# Editing an antibody Fv against a DUF493 protein

The target is a DUF493 domain-containing protein from Chloroflexota.

Target sequence: MTEVDKSELRYPIVFPIKVIGLDEPDFEDFAVEIVRRHVPELLEENILSRLSSGEKYRSVSFQFIAESRAQVDELYAELTSHKRVLMIL

Starting Fv, with VH and VL each numbered sequentially: VH: QVQLVQSGAEVKKPGASVKVSCKASGYLFAIFLMHWVRQAPGQGLEWMGRIYAYKGETKYAPRLQDRVTMTRDTSTSTVYMELSSLRSEDTAVYYCARSRWFEDDPPQSIDYWGQGTTVTVSS VL: DVVMTQSPLSLPVTLGQPASISCKSSQSLVVRWGDNNLNWFQQRPGQSPRRLIYKASTRASGVPDRFSGSGSGTDFTLKISRVEAEDVGVYYCMQNLQLPFTFGQGTRLEIK

Predicted complex (target, then binder):
Amino acid sequence: MTEVDKSELRYPIVFPIKVIGLDEPDFEDFAVEIVRRHVPELLEENILSRLSSGEKYRSVSFQFIAESRAQVDELYAELTSHKRVLMIL
Amino acid sequence: QVQLVQSGAEVKKPGASVKVSCKASGYLFAIFLMHWVRQAPGQGLEWMGRIYAYKGETKYAPRLQDRVTMTRDTSTSTVYMELSSLRSEDTAVYYCARSRWFEDDPPQSIDYWGQGTTVTVSS
Amino acid sequence: DVVMTQSPLSLPVTLGQPASISCKSSQSLVVRWGDNNLNWFQQRPGQSPRRLIYKASTRASGVPDRFSGSGSGTDFTLKISRVEAEDVGVYYCMQNLQLPFTFGQGTRLEIK
Repeated sequence: MTEVDKSELRYPIVFPIKVIGLDEPDFEDFAVEIVRRHVPELLEENILSRLSSGEKYRSVSFQFIAESRAQVDELYAELTSHKRVLMIL
Repeated sequence: QVQLVQSGAEVKKPGASVKVSCKASGYLFAIFLMHWVRQAPGQGLEWMGRIYAYKGETKYAPRLQDRVTMTRDTSTSTVYMELSSLRSEDTAVYYCARSRWFEDDPPQSIDYWGQGTTVTVSS
Repeated sequence: DVVMTQSPLSLPVTLGQPASISCKSSQSLVVRWGDNNLNWFQQRPGQSPRRLIYKASTRASGVPDRFSGSGSGTDFTLKISRVEAEDVGVYYCMQNLQLPFTFGQGTRLEIK
């Protein structure tokens, strides 16, 4: 679930998000730091990092309990403000 | 500390049903899958199915799909597996086991197992 | 279904010596994002299975470094560099590429 229909959800919900960028040494830490500012209870079990089959891109998946639409909207806004974030799924 | 605590041993007659519970603690129950895997005496491991705790959505092994039902109770962090029309070959130890789930990814590896529940089906 | 084939099925080993277990899948276990969907479990006598290795080569937390996994695609290996008495049990590989998850037949490791 991306941006559409978030206003119709009954929070709290399990919210999935995938952050994709180039596989640079600190990309995972960069993505995790942003998400943790908005999800301070983020644990290792909420995070999965993968390289693309071509090994050019890194995907960092997050799955956490979102408490409100404002939390989700603020997270997306911060993620999309960074040029290193190539795609959010 | 992750714990998966299963209900006690069962003895059943052929044609009956059994319902095994698995109570989870020590992690965010909603964001994980719970799998059921069984092991007949002296045999290997057979995957039976899994349930996604948040949505209650299930996938079953094709061999068992007509006889197995998995449910969960999010308020008690408990998963149930029910197997109907029992036969003697259903005698096994039944394990619950969890894996992480991330949307648009295949299920992750099973990382923790319950202690197992022995189900004996005998005439 | 993905067929998982282990060899050997019985593995007697002298204490302190290395052990090696092979697992072969009927199809490649690599997905779009490059991970191998191959896992190794240990089942000690009378106990439930315990994860040793996932993603073919990643050691699970708390697993001693004498256990290692290698391989890619269809051919995988679990190695124990120096077998200890506590290593007695049955070892299973499992694929998590697709449902149903499928296991190898198991390899019984014994001290001779």

All structures and outcomes here are computed rather than measured, with each edit's effect inferred from a predicted interface.

1. Would the antibody bind better or worse after VH Y52H? Prediction: neither, it should be similar. The tyrosine, in CDR-H2, only grazes target V14 and Q63, and the smaller histidine makes no consistent contact. Nearby, VH W101 settles against target Q63. There seems to be little to lose here, and the starting design remains the parent sequence.

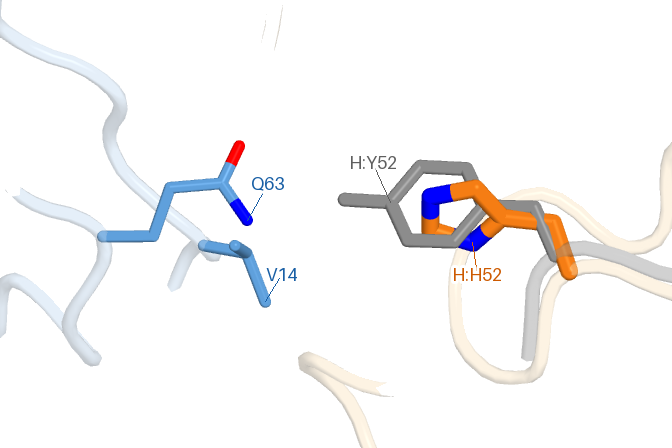
VH Y52H near target V14 and Q63, with the old side chain in gray, the new one in orange and target residues in blue. Here and below, any dashes link polar atoms that lie close in one sampled model; a bond that most other predictions lack is treated as absent in the text.

2. Would you expect VH D105E to destabilise the complex? Prediction: no, the complex is likely stabilised. In CDR-H3, either acid forms salt bridges with target K18 and R50 and rests against L48. Glutamate gives up a hydrogen bond to target S61 but adds packing along R50, so its longer reach may suit these basic residues. Other contacts shift too, including a new salt bridge from VH R98 to target E45. The edit joins the parent sequence.

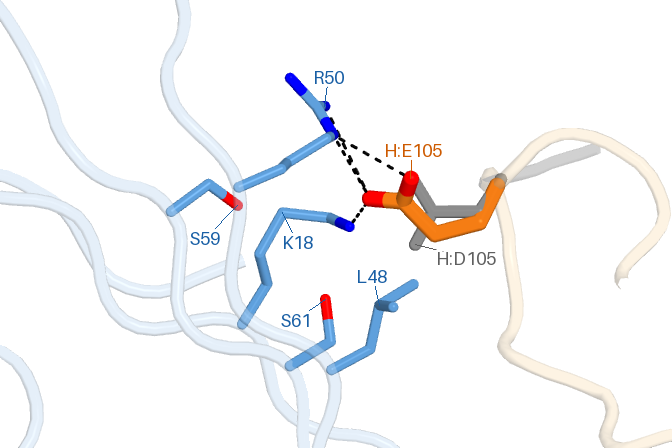
VH D105E with target K18, L48, R50 and S61.

3. Is VH Y54F favourable or unfavourable for binding? Prediction: unfavourable. This CDR-H2 tyrosine lies against target I13 and V14, whereas phenylalanine keeps only V14. The hydroxyl may extend or position the ring's contact with this strand. The tyrosine stays.

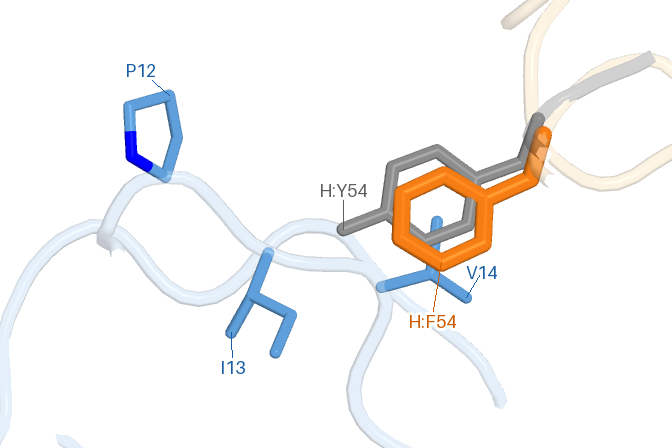
VH Y54F with target P12, I13 and V14.

4. Would binding be better or worse after VH W101Y? Prediction: better. Both residues hydrogen-bond to target Q63 through the CDR-H3 backbone, though tyrosine loses the tryptophan's packing against it. Next door, VH R100 gains a hydrogen bond to the backbone of target E45. The smaller ring may let the loop sit more comfortably, and this mutant becomes the parent sequence.

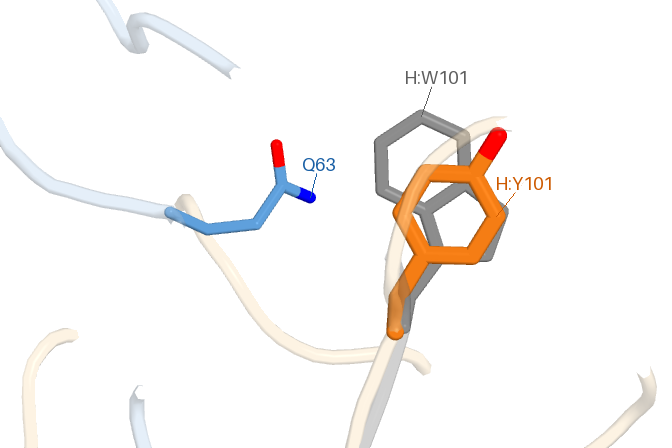
VH W101Y beside target Q63.

5. Would you expect VH F102L to destabilise the complex? Prediction: yes, it is likely greatly destabilised. The CDR-H3 phenylalanine nestles among target N46, I47, L48, S61 and Q63. With leucine, the antibody cannot be placed reliably on the target. Leucine is also hydrophobic, which suggests that the ring's size and flat shape matter. The edit is dropped.

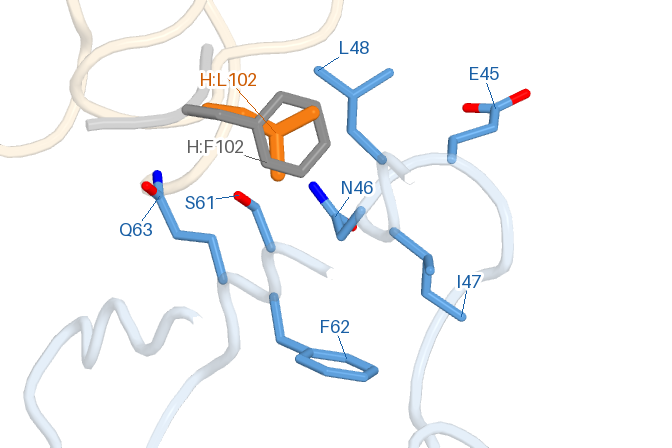
VH F102L among target N46, I47, L48, S61 and Q63.

6. Is VH F102V favourable or unfavourable for binding? Prediction: strongly unfavourable. The modelled complex is too uncertain to assign contacts to valine. Short and branched near the backbone, it probably cannot span the surface from target N46 to Q63 that phenylalanine covers. The parent sequence is unchanged.

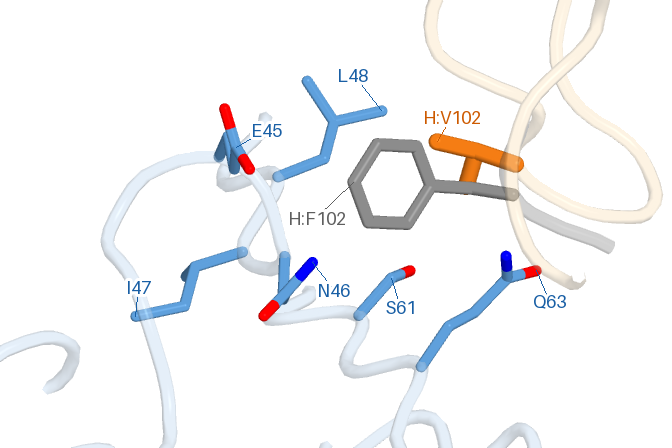
VH F102V with target N46, I47, L48, S61 and Q63.

7. Would the antibody bind better or worse after VH F32R? Prediction: worse, apparently. In CDR-H1, phenylalanine leans on target E45, and arginine replaces that packing with a salt bridge. VL W33 also loses its contact with target E55. Because VH R98 already pairs with target E45, another positive charge may add too little to repay the loss of the ring. Phenylalanine is retained.

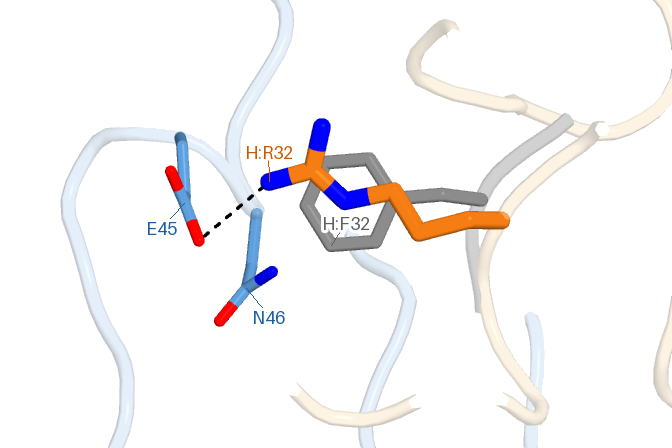
VH F32R beside target E45 and N46.

8. Should VH F102N destabilise the complex? Prediction: yes, probably severely. The phenylalanine's packing around target I47 and L48 gives way to a model with no dependable binding arrangement. A small polar amide is presumably a poor substitute for a broad nonpolar face. This mutant is set aside.

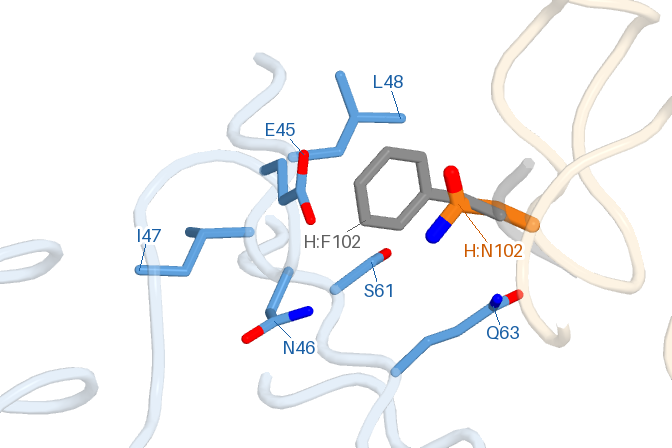
VH F102N among target N46, I47, L48, S61 and Q63.

9. Is VH R100Y favourable or unfavourable for binding? Prediction: strongly unfavourable. The CDR-H3 arginine rests on target E45 and hydrogen-bonds to the backbone of E45 and I47. Tyrosine keeps only the packing. VH R98 also loses its salt bridge to target E45, although VH Y52 gains a hydrogen bond to target Q63. The bulky ring may disturb its neighbours, so the arginine's missing hydrogen bonds need not be the cause. The edit is not kept.

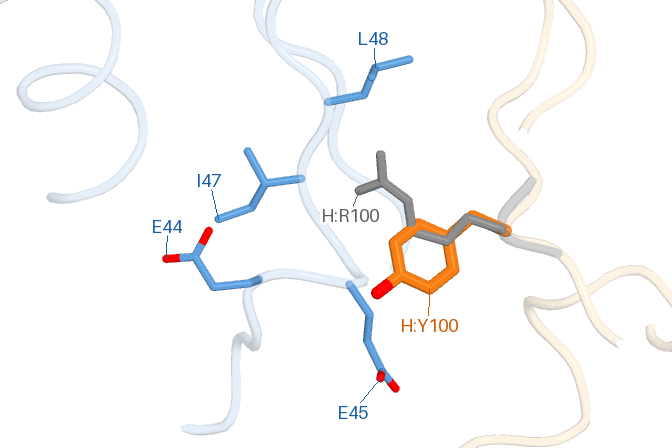
VH R100Y with target E44, E45, I47 and L48.

10. Would binding be better or worse after VH Y27E? Prediction: neither, it should be about the same. The CDR-H1 tyrosine just brushes target E45, and glutamate has no regular partner. Meanwhile, VH R100 moves a hydrogen bond from the backbone of target E45 to that of E44. VH position 27 seems peripheral enough to accept an acid, and the parent sequence stands.

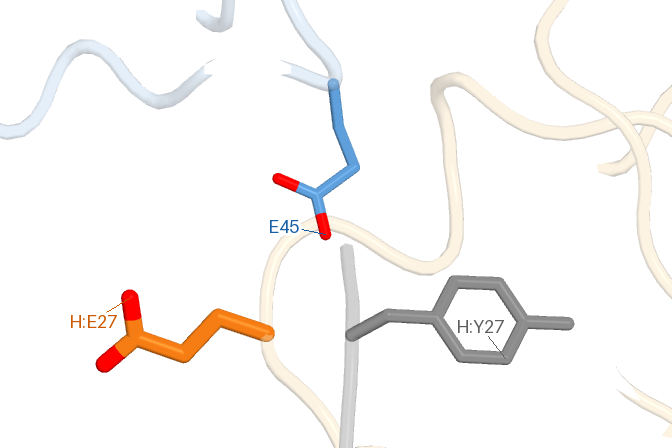
VH Y27E near target E45.

11. Would you expect VL W33L to destabilise the complex? Prediction: no, stability likely stays the same. The CDR-L1 tryptophan lies against target S53 and E55, while leucine scarcely reaches E55. That packing apparently contributes little. With no clear gain, tryptophan stays.

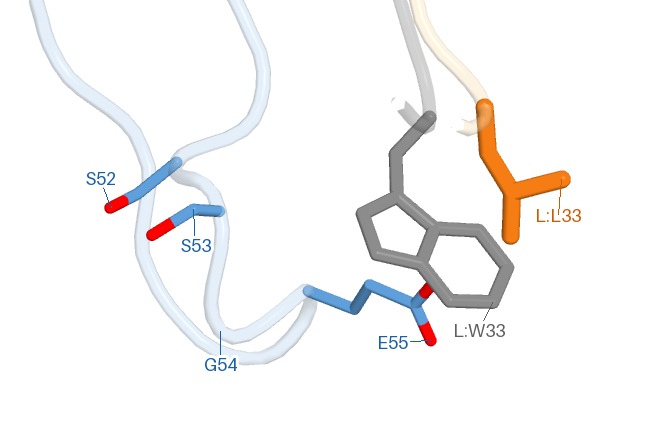
VL W33L beside target S52, S53, G54 and E55.

12. Is VH F102Y favourable or unfavourable for binding? Prediction: strongly unfavourable. Tyrosine adds only a hydroxyl, yet no trustworthy bound position emerges. The site that phenylalanine occupies, bordered by target I47, L48 and S61, may lack the room or a hydrogen-bond partner for that group. The parent sequence keeps phenylalanine.

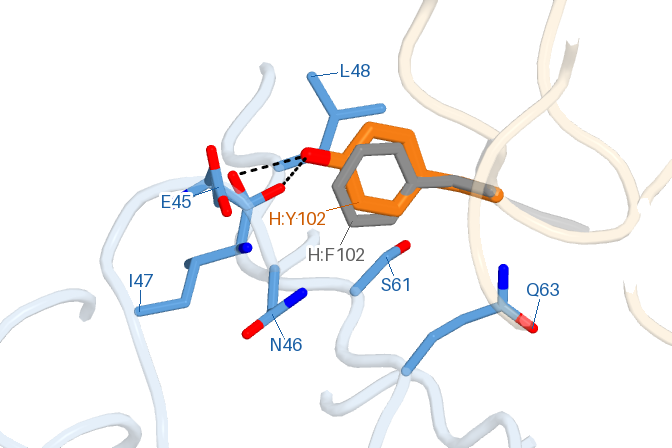
VH F102Y with target N46, I47, L48, S61 and Q63.

13. Would the antibody bind better or worse after VH K55E? Prediction: worse, apparently. Neither residue at this CDR-H2 position touches the target consistently, so direct contacts do not explain the result. VH Y101 does lose its backbone hydrogen bond to target Q63, which could be an indirect effect of reversing the charge. Lysine is retained.

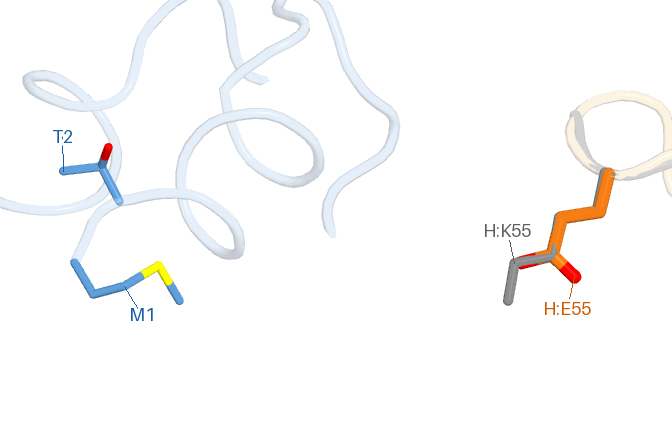
VH K55E shown with target M1 and T2.

14. Should VH I31L destabilise the complex? Prediction: no, it is likely stabilised. In CDR-H1, isoleucine touches target V14 and Q63. Leucine keeps V14 and trades Q63 for F64, while VH L28 gains packing against target I65. Moving the branch point farther from the backbone seems to fit this hydrophobic patch better. The edit is carried into the parent sequence.

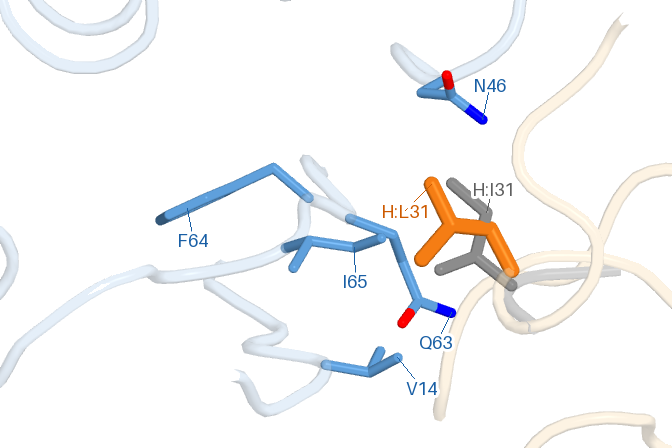
VH I31L with target V14, Q63, F64 and I65.

15. Is VH R100P favourable or unfavourable for binding? Prediction: neither; it looks neutral. Proline loses the arginine's hydrogen bonds to the backbone of target E45 and I47 and only skims E45. Elsewhere, VH L31 picks up target I65 and VL W33 picks up target S53, which may compensate. The hydrogen bonds therefore look dispensable, and tyrosine's trouble here more plausibly came from its shape. Arginine stays.

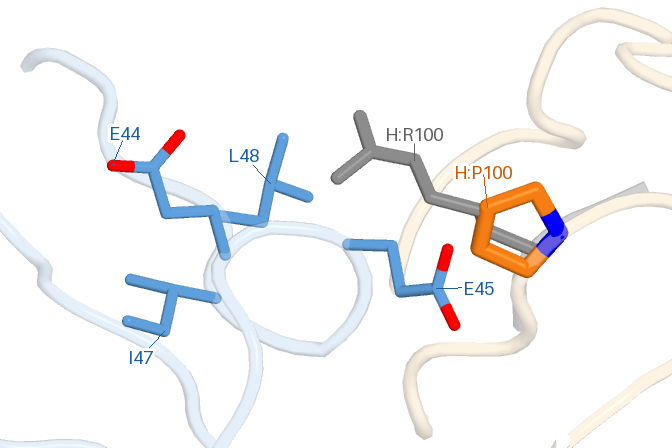
VH R100P with target E44, E45, I47 and L48.

16. Would binding be better or worse after VL W33F? Prediction: neither, it should be similar. In the current parent sequence, tryptophan rests against target L51 and E55, and phenylalanine keeps those contacts. The smaller ring seems sufficient but offers no advantage, so the edit is not carried forward.

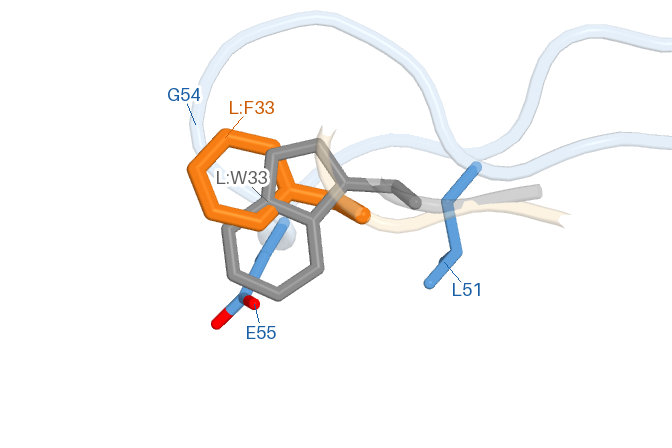
VL W33F beside target L51, G54 and E55.

The best design in the series is VH D105E+W101Y+I31L. Its interface is confidently modelled, and it is predicted to bind far better than the starting Fv.

Final sequence: VH: QVQLVQSGAEVKKPGASVKVSCKASGYLFALFLMHWVRQAPGQGLEWMGRIYAYKGETKYAPRLQDRVTMTRDTSTSTVYMELSSLRSEDTAVYYCARSRYFEDEPPQSIDYWGQGTTVTVSS VL: DVVMTQSPLSLPVTLGQPASISCKSSQSLVVRWGDNNLNWFQQRPGQSPRRLIYKASTRASGVPDRFSGSGSGTDFTLKISRVEAEDVGVYYCMQNLQLPFTFGQGTRLEIK

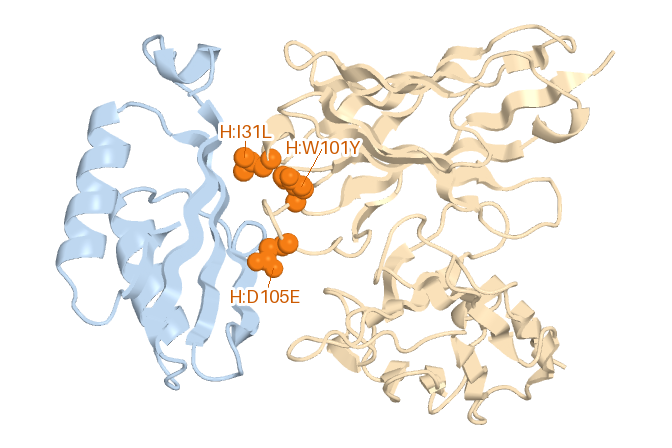
The whole final complex, with the target in pale blue, the antibody in pale orange and the side chains of VH D105E+W101Y+I31L as orange spheres.

The predictions favour an interface built around CDR-H3. Above all, they favour phenylalanine at VH 102, set against target N46, I47, L48, S61 and Q63. Glutamate is preferred to aspartate at VH 105, facing target K18 and R50, and tyrosine to tryptophan at VH 101, where the backbone bonds to target Q63. Around that loop, they favour leucine at VH 31 against target V14 and F64, tyrosine at VH 54 against target V14, and phenylalanine at VH 32 against target E45.

The edits predicted to cost most are leucine, valine, asparagine or tyrosine at VH 102, and tyrosine at VH 100, where arginine or proline will serve. VH F32R, Y54F and K55E also look best avoided, even though F32R adds a salt bridge. VH 27, VH 52 and VL 33 appear to tolerate the replacements tried.